Interviewer: A tryptophan with a lysine beside it marks this site on the target, a tail assembly chaperone from Enterobacterales.

The target sequence is: MNAKFSPSLNVIYPENMIEDGSYGDSLPSDLTELTEEEMNSYWKVSPPDNKRLGSENGRPAWVDIPPRTAEELVVMAEQERSSLRAIADAELAWRQDAVDVGIATDEETAALVDWKKYRVLLMRVDTAKPIWPTPPGEQAS

The starting design, a 91-residue minibinder, is: SLSSYFARKIARAIKRYEKDKKAEILKPAPKKVKKMLEEMIEEDKKGMPKDFDEYFGGLSSDELQFLVQLLQQIGALDAARILFEVIKARQ

Folding the sequences together gives this model.
């Protein structure tokens, strides 16, 4: 399979998707052909630790990822806590309903307790140095 | 399968990056990927996120690989790793 590379966007564009119109009018003007060796090295390949796809001299290369600032990490942790809290709220809500109307299974009642404990631990997370609690089970119980 | 939590995480990472860098990072995306990302972001803003798979479960591995590239570019590395493993498992 062939592909092209945009050094300005640091994005690989597989030829089959260029040809089938997947990108419409949004192809960049700086596309260059990848070699077979470059395809094997960069397309659908997991980056090395602390690297991302970038460019050197117009060619694909693994480049360093700059570290996040402390402020960025706090904002990310606050968003993470908010998202996890929303999941916990949803998991609690229907199980609490089942308990309230007297049709909860033993499994649903036990999971309710687990999700309540998890939600308490979430609210205690220090967003400057987050240690995330593990959600209940495989998230199904 | 990937939940609404994963969808929210991606939507918020994209929105934060676009705000911080004053950039339109979705512009180079394949049309189908861009449409689904825009829908997912809008529904997250309204507090009505669907599971990630409802937006992207029908896309090809090549289409999803664009999303992996995007997540890596914006520094959402945990999400990129998870999605890469999902794509790899499809093969």
């Amino acid at each position: 399979m062939n592909a092209k590379f945009s050094p300005s966007l640091n994005v690989i564009y597989p030829e089959n998707m260029i040809e089938d119109g997947s990108y419409g009018d949004s192809l960049p003007s700086d596309l260059t052909e990848l070699t077979e060796e470059e395809m094997n090295s960069y397309w659908k390949v997991s980056p090395p630790d602390n690297k991302r796809l970038g460019s050197e001299n117009g060619r694909p290369a693994w480049v360093d990822i700059p570290p996040r600032t402390a402020e960025e990490l706090v904002v990310m942790a606050e968003q993470e806590r908010s998202s996890l809290r929303a999941i916990a709220d949803a998991e609690l809500a229907w199980r609490q309903d089942a308990v309230d109307v007297g049709i909860a299974t033993d499994e649903e009642t036990a999971a309710l307790v687990d999700w309540k404990k998890y939600r308490v631990l979430l609210m205690r997370v220090d967003t400057a140095k987050p240690i995330w609690p593990t959600p209940p089970g495989e998230q199904a119980s | 399968s990937l939940s609404s939590y994963f969808a929210r995480k991606i939507a918020r990472a994209i929105k934060r990056y676009e705000k911080d860098k004053k950039a339109e990072i979705l512009k180079p995306a394949p049309k189908k990927v861009k449409k689904m990302l825009e829908e997912m972001i809008e529904e997250d803003k309204k507090g009505m996120p669907k599971d990630f798979d409802e937006y992207f479960g029908g896309l090809s591995s090549d289409e999803l690989q664009f999303l992996v590239q995007l997540l890596q570019q914006i520094g959402a590395l945990d999400a990129a790793r998870i999605l890469f493993e999902v794509i790899k498992a499809r093969q």

Designer: Every structure here is a computed model, and every binding outcome a prediction rather than a measurement. Each step edits the parent, meaning the best binder so far.

Interviewer: Binder F84, in helix 6, rests against target K44, V45 and S46. Does F84L make a better or a worse binder?

Designer: Neither; predicted binding stays comparable. Leucine keeps target K44 and S46 but loses V45. Without an improvement, the parent stays as it is.

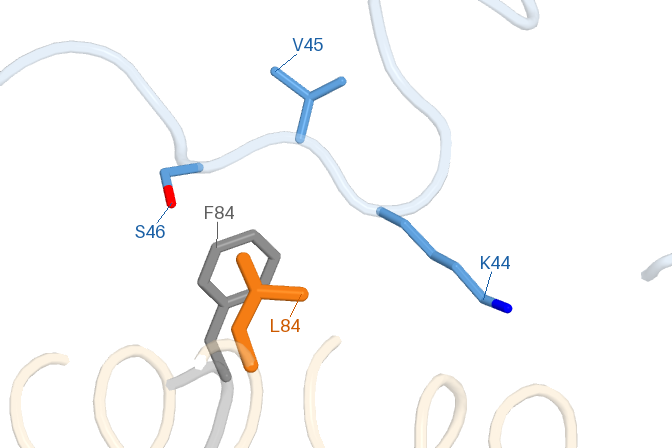
F84L beside target K44, V45 and S46, with the old side chain gray, the new orange and target residues blue. Here and below, any dashes link polar atoms that lie close in one sampled model; the text follows the consensus of the predictions, so the two can differ.

Interviewer: Binder D62, in helix 5, hydrogen-bonds to target N16, touches W43 and forms a salt bridge with K44. Would D62I be a setback?

Designer: Yes, predicted binding worsens. Isoleucine meets target M1, P14 and M17 instead, which apparently cannot replace the charge pairing and hydrogen bond.

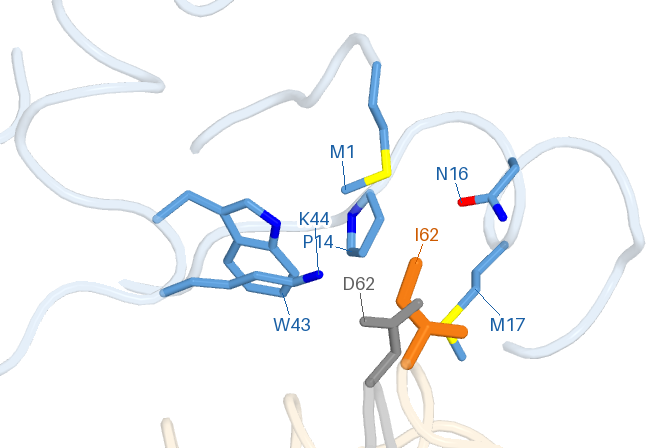
D62I among target M1, P14, N16, M17, W43 and K44.

Interviewer: Does F84W improve on phenylalanine's fit against the target's K44 to S46 loop?

Designer: No, modelled binding is about unchanged. Tryptophan also reaches target P47, with no evident benefit.

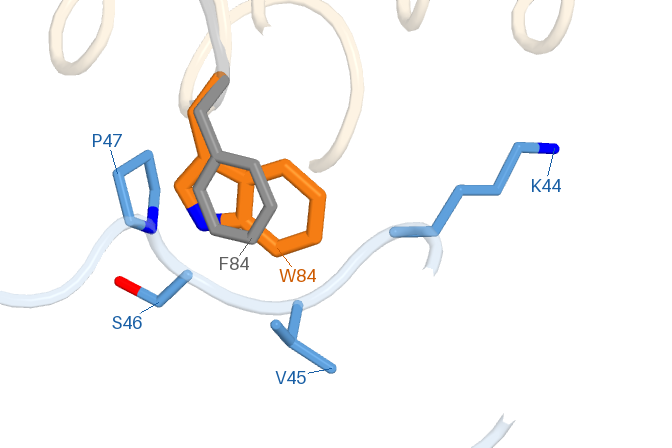
F84W beside target K44 to P47, with the old binder laid onto the new pose.

Interviewer: Binder Y5, in helix 1, hydrogen-bonds to target E80 and touches S83, L84 and I87. Is Y5K worth keeping?

Designer: Not especially; predicted binding barely changes. Lysine holds no lasting contact, suggesting that the tyrosine's contacts contribute little.

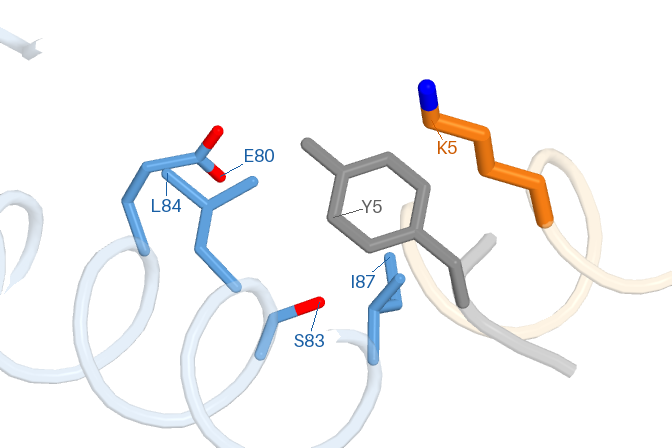
Y5K with target E80, S83, L84 and I87.

Interviewer: On the same binder helix, R12 grazes target Q79, S82 and S83. Would R12K hurt?

Designer: No real effect is expected. Lysine keeps the charge and gives up contacts that are already marginal.

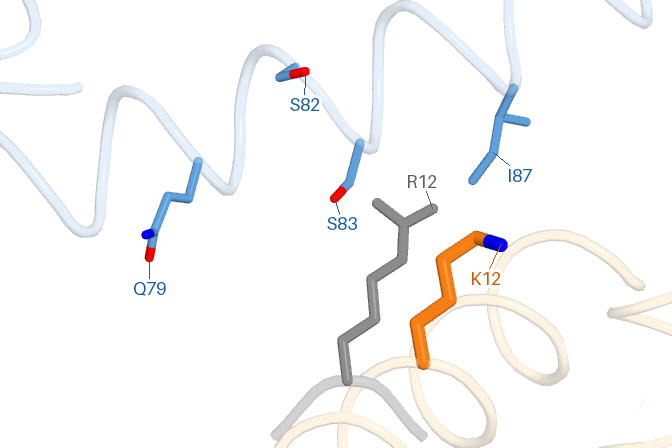
R12K with target Q79, S82, S83 and I87.

Interviewer: Binder P30 lies in a loop against target M17, S22 and Y23. Is P30N better or worse?

Designer: Worse, by prediction. Asparagine touches the same residues, so those contacts don't explain it. Proline's rigid ring may help hold the loop in shape.

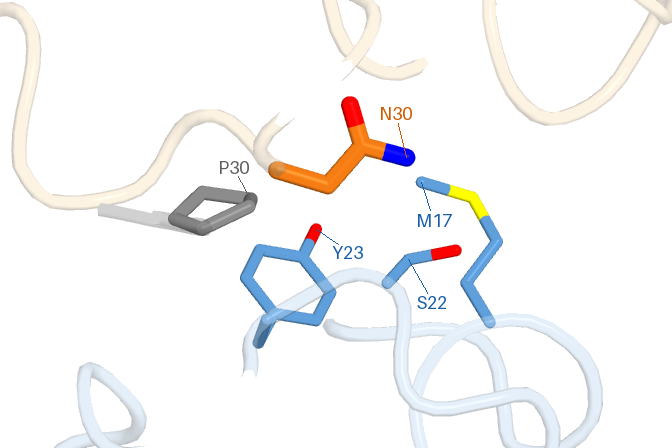
P30N beside target M17, S22 and Y23.

Interviewer: Binder S61, in helix 5, only brushes target K44. Would S61A lose ground?

Designer: No, predicted binding stands still. Alanine has no stable target contact, and the hydroxyl seems dispensable.

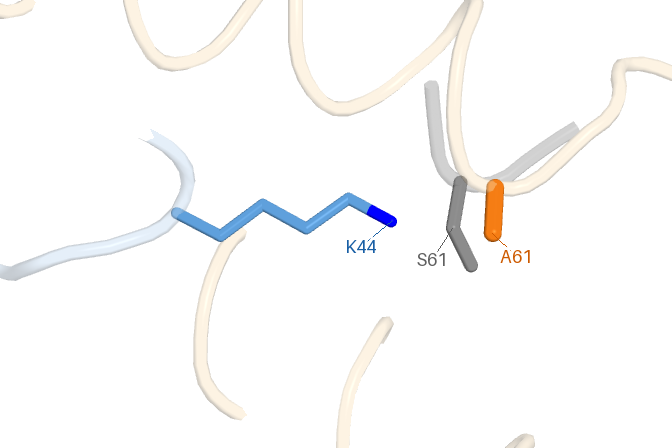
S61A with target K44.

Interviewer: Binder R8, in helix 1, just reaches target A86. Does R8Y improve complementarity?

Designer: Not enough to shift computed binding. Tyrosine lies against target S83 and I87, a patch that again seems to offer little.

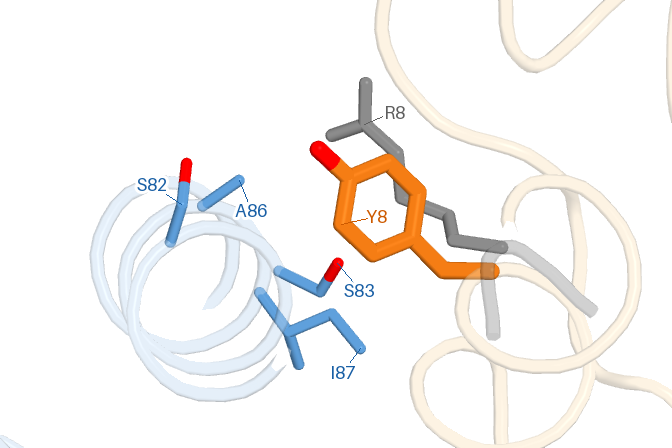
R8Y with target S82, S83, A86 and I87.

Interviewer: Q91, at the binder's tail, skims target K44. Would Q91T be worth adopting?

Designer: Not really; predicted binding hardly moves. Threonine makes no persistent contact, plausibly because the chain end is mobile.

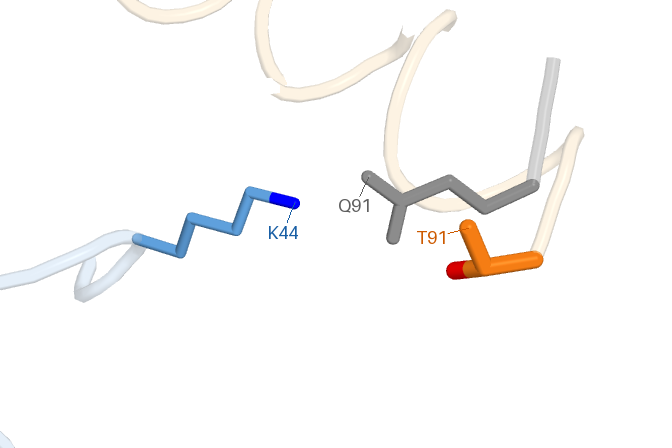
Q91T with target K44.

Interviewer: Binder K27, in helix 2, has a glancing contact with target S26. Would K27R do harm?

Designer: No, the prediction is much the same. Arginine keeps both the positive charge and the faint contact.

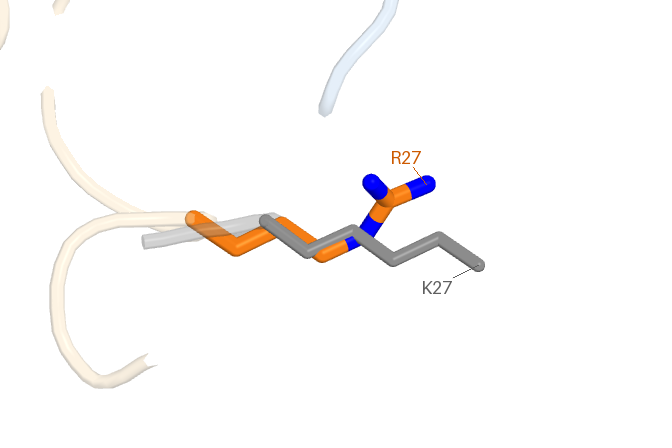
K27R, with no target residue close enough to draw.

Interviewer: Back to binder F84 on target K44, V45 and S46. How does F84Y compare?

Designer: It is predicted to bind comparably. Tyrosine retains target V45 and S46 but not K44, and its hydroxyl brings no apparent advantage.

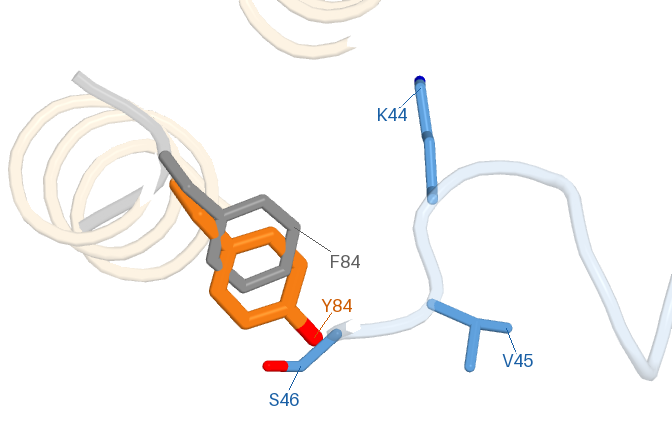
F84Y beside target K44, V45 and S46.

Interviewer: Binder Q72, in helix 5, leans on target P47. Would Q72A be a step backward?

Designer: Yes, modelled binding worsens. Alanine only grazes target P47, R52 and I65, and is probably too short to fill the space.

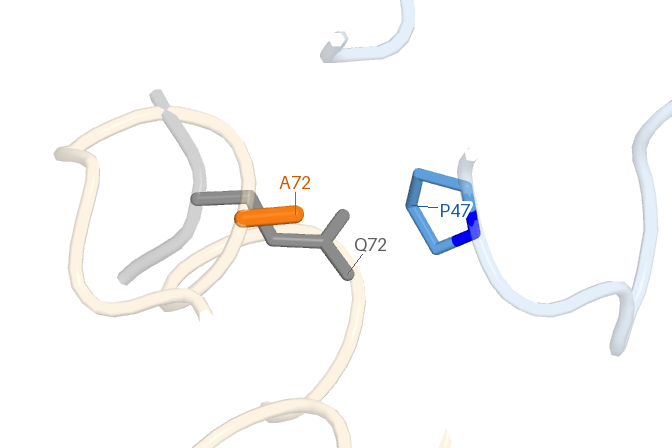
Q72A beside target P47.

Interviewer: Does F84H suit the target's K44 to S46 loop better than phenylalanine does?

Designer: No, predicted binding holds level. Histidine trades the packing for a hydrogen bond to target S46. With leucine, tryptophan and tyrosine also tolerated, this position looks permissive.

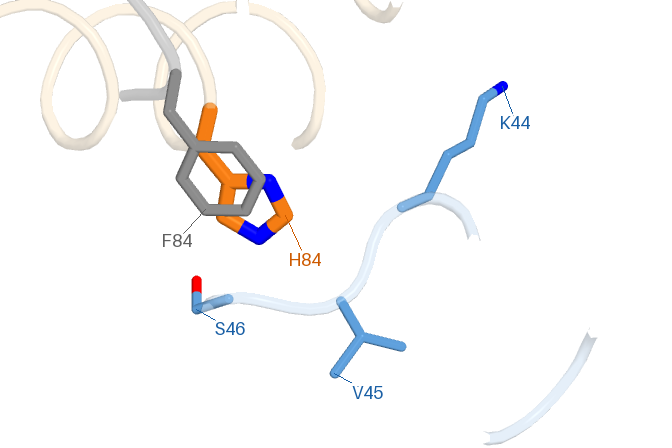
F84H beside target K44, V45 and S46.

Interviewer: Binder Q65, in helix 5, sits against target W43 and K44. Is Q65M worth keeping?

Designer: Yes, predicted binding improves, and this becomes the parent. Methionine has the same neighbours, but its flexible, nonpolar side chain probably better suits the tryptophan ring and the lysine's hydrocarbon stem.

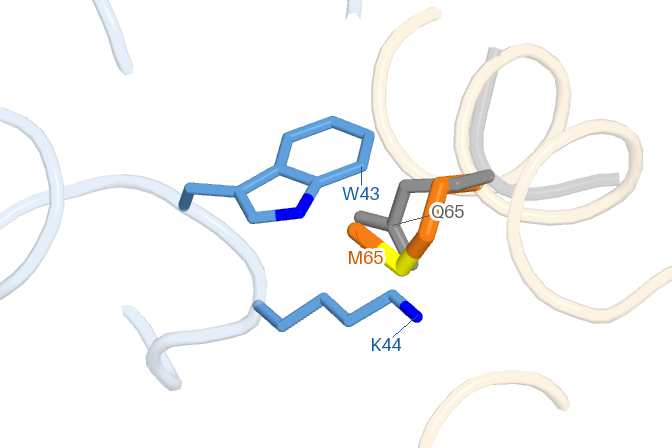
Q65M beside target W43 and K44.

Interviewer: The binder's P28, in helix 2, touches target L9. Would adding P28H hurt?

Designer: No, it is predicted to help, and it joins Q65M in the parent. Histidine contacts L9, S26 and the target's own P28. It hydrogen-bonds to the backbone of target S26, while its own backbone bonds to target Y13. Binder E24 and I25 also gain target L9, and binder F66 gains Y13, although helix 1 loses hydrogen bonds. The larger, polar ring and the release of proline's backbone constraint may both help seat this region.

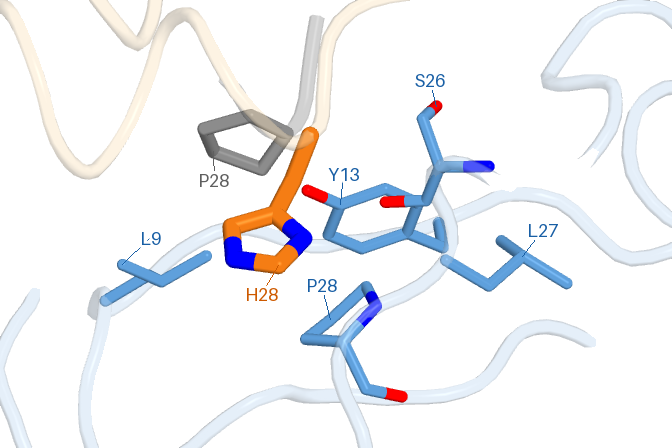
P28H among target L9, Y13, S26, L27 and P28.

Interviewer: Binder M65 now lies against target W43 and K44. Is M65K better or worse?

Designer: Far worse in the prediction. Lysine still touches target W43 and even hydrogen-bonds to its backbone, but binder D62 loses its salt bridge to target K44. A positive charge beside that lysine is probably unfavourable, and costly to shield from water.

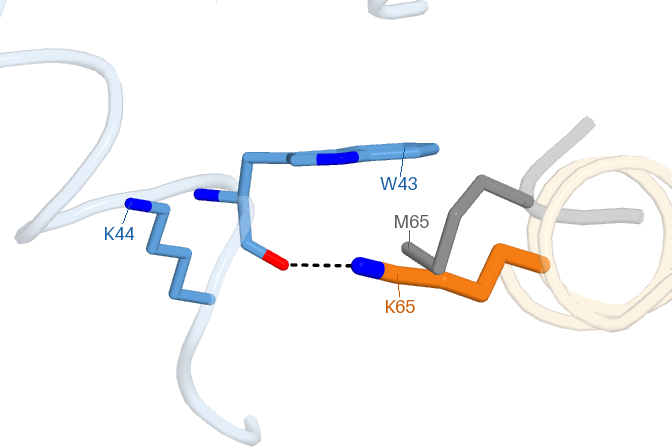
M65K beside target W43 and K44.

Interviewer: Binder H28 touches target L9, S26 and P28, with hydrogen bonds to Y13 and S26. Would H28I set the design back?

Designer: Yes, computed binding declines. Isoleucine keeps only target L9, which binder E24 and I25 no longer reach. Like proline, it lacks histidine's hydrogen bonds, suggesting that nonpolar packing alone does less here.

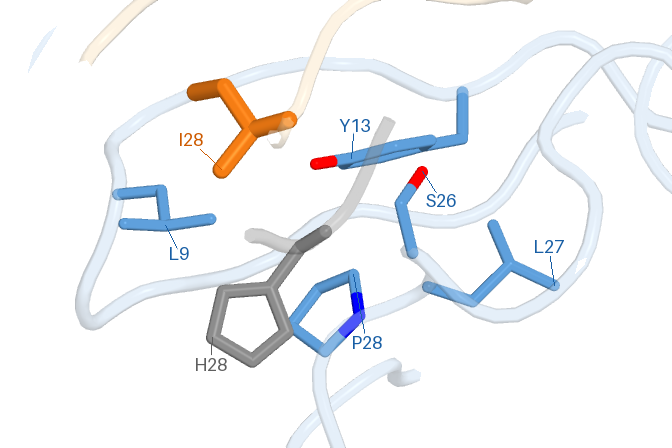
H28I among target L9, Y13, S26, L27 and P28.

Interviewer: Binder F66, in helix 5, rests on V11 and Y13 in a target strand. Does F66L improve the fit?

Designer: No, predicted binding is far worse. Leucine instead contacts target P14, M17, Y23 and W43, and binder H28 loses its backbone bond to Y13. The broad aromatic ring likely fits the strand in a way branched leucine cannot.

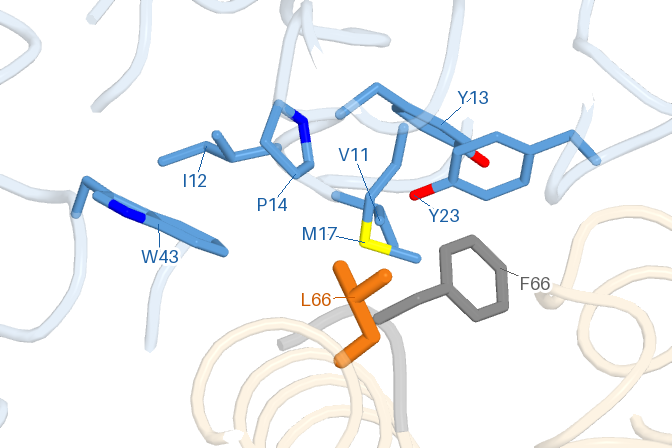
F66L among target V11, Y13, P14, M17, Y23 and W43.

Interviewer: Which design comes out best overall?

Designer: Q65M+P28H, which is predicted to bind far better than the start and has a confidently modelled interface.

Its sequence is: SLSSYFARKIARAIKRYEKDKKAEILKHAPKKVKKMLEEMIEEDKKGMPKDFDEYFGGLSSDELMFLVQLLQQIGALDAARILFEVIKARQ

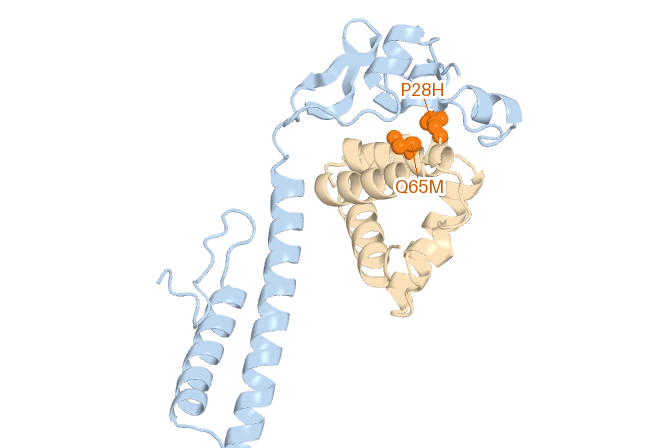
The whole final complex, target pale blue and binder pale orange, with the side chains changed by Q65M+P28H as orange spheres.

Interviewer: What does this target want from a binder?

Designer: The predictions favor an interface carried by binder helix 5 and positions 28 and 30. On helix 5, they favor nonpolar methionine at 65 against target W43 and K44, and an aromatic ring at 66 against V11 and Y13. Flanking these are an acid at binder 62 for target N16 and K44, and a side chain at binder 72 long enough to reach target P47. At binder 28 they favor histidine, which both packs and hydrogen-bonds, and at 30, proline beside target M17 and Y23.

The edits tried in binder helix 1 and at 27, 61, 84 and 91 make little predicted difference, even when contacts come or go. The choices to avoid are a positive charge at 65, leucine at 66, isoleucine in place of the polar residues at 28 or 62, asparagine at 30, and trimming 72 to alanine.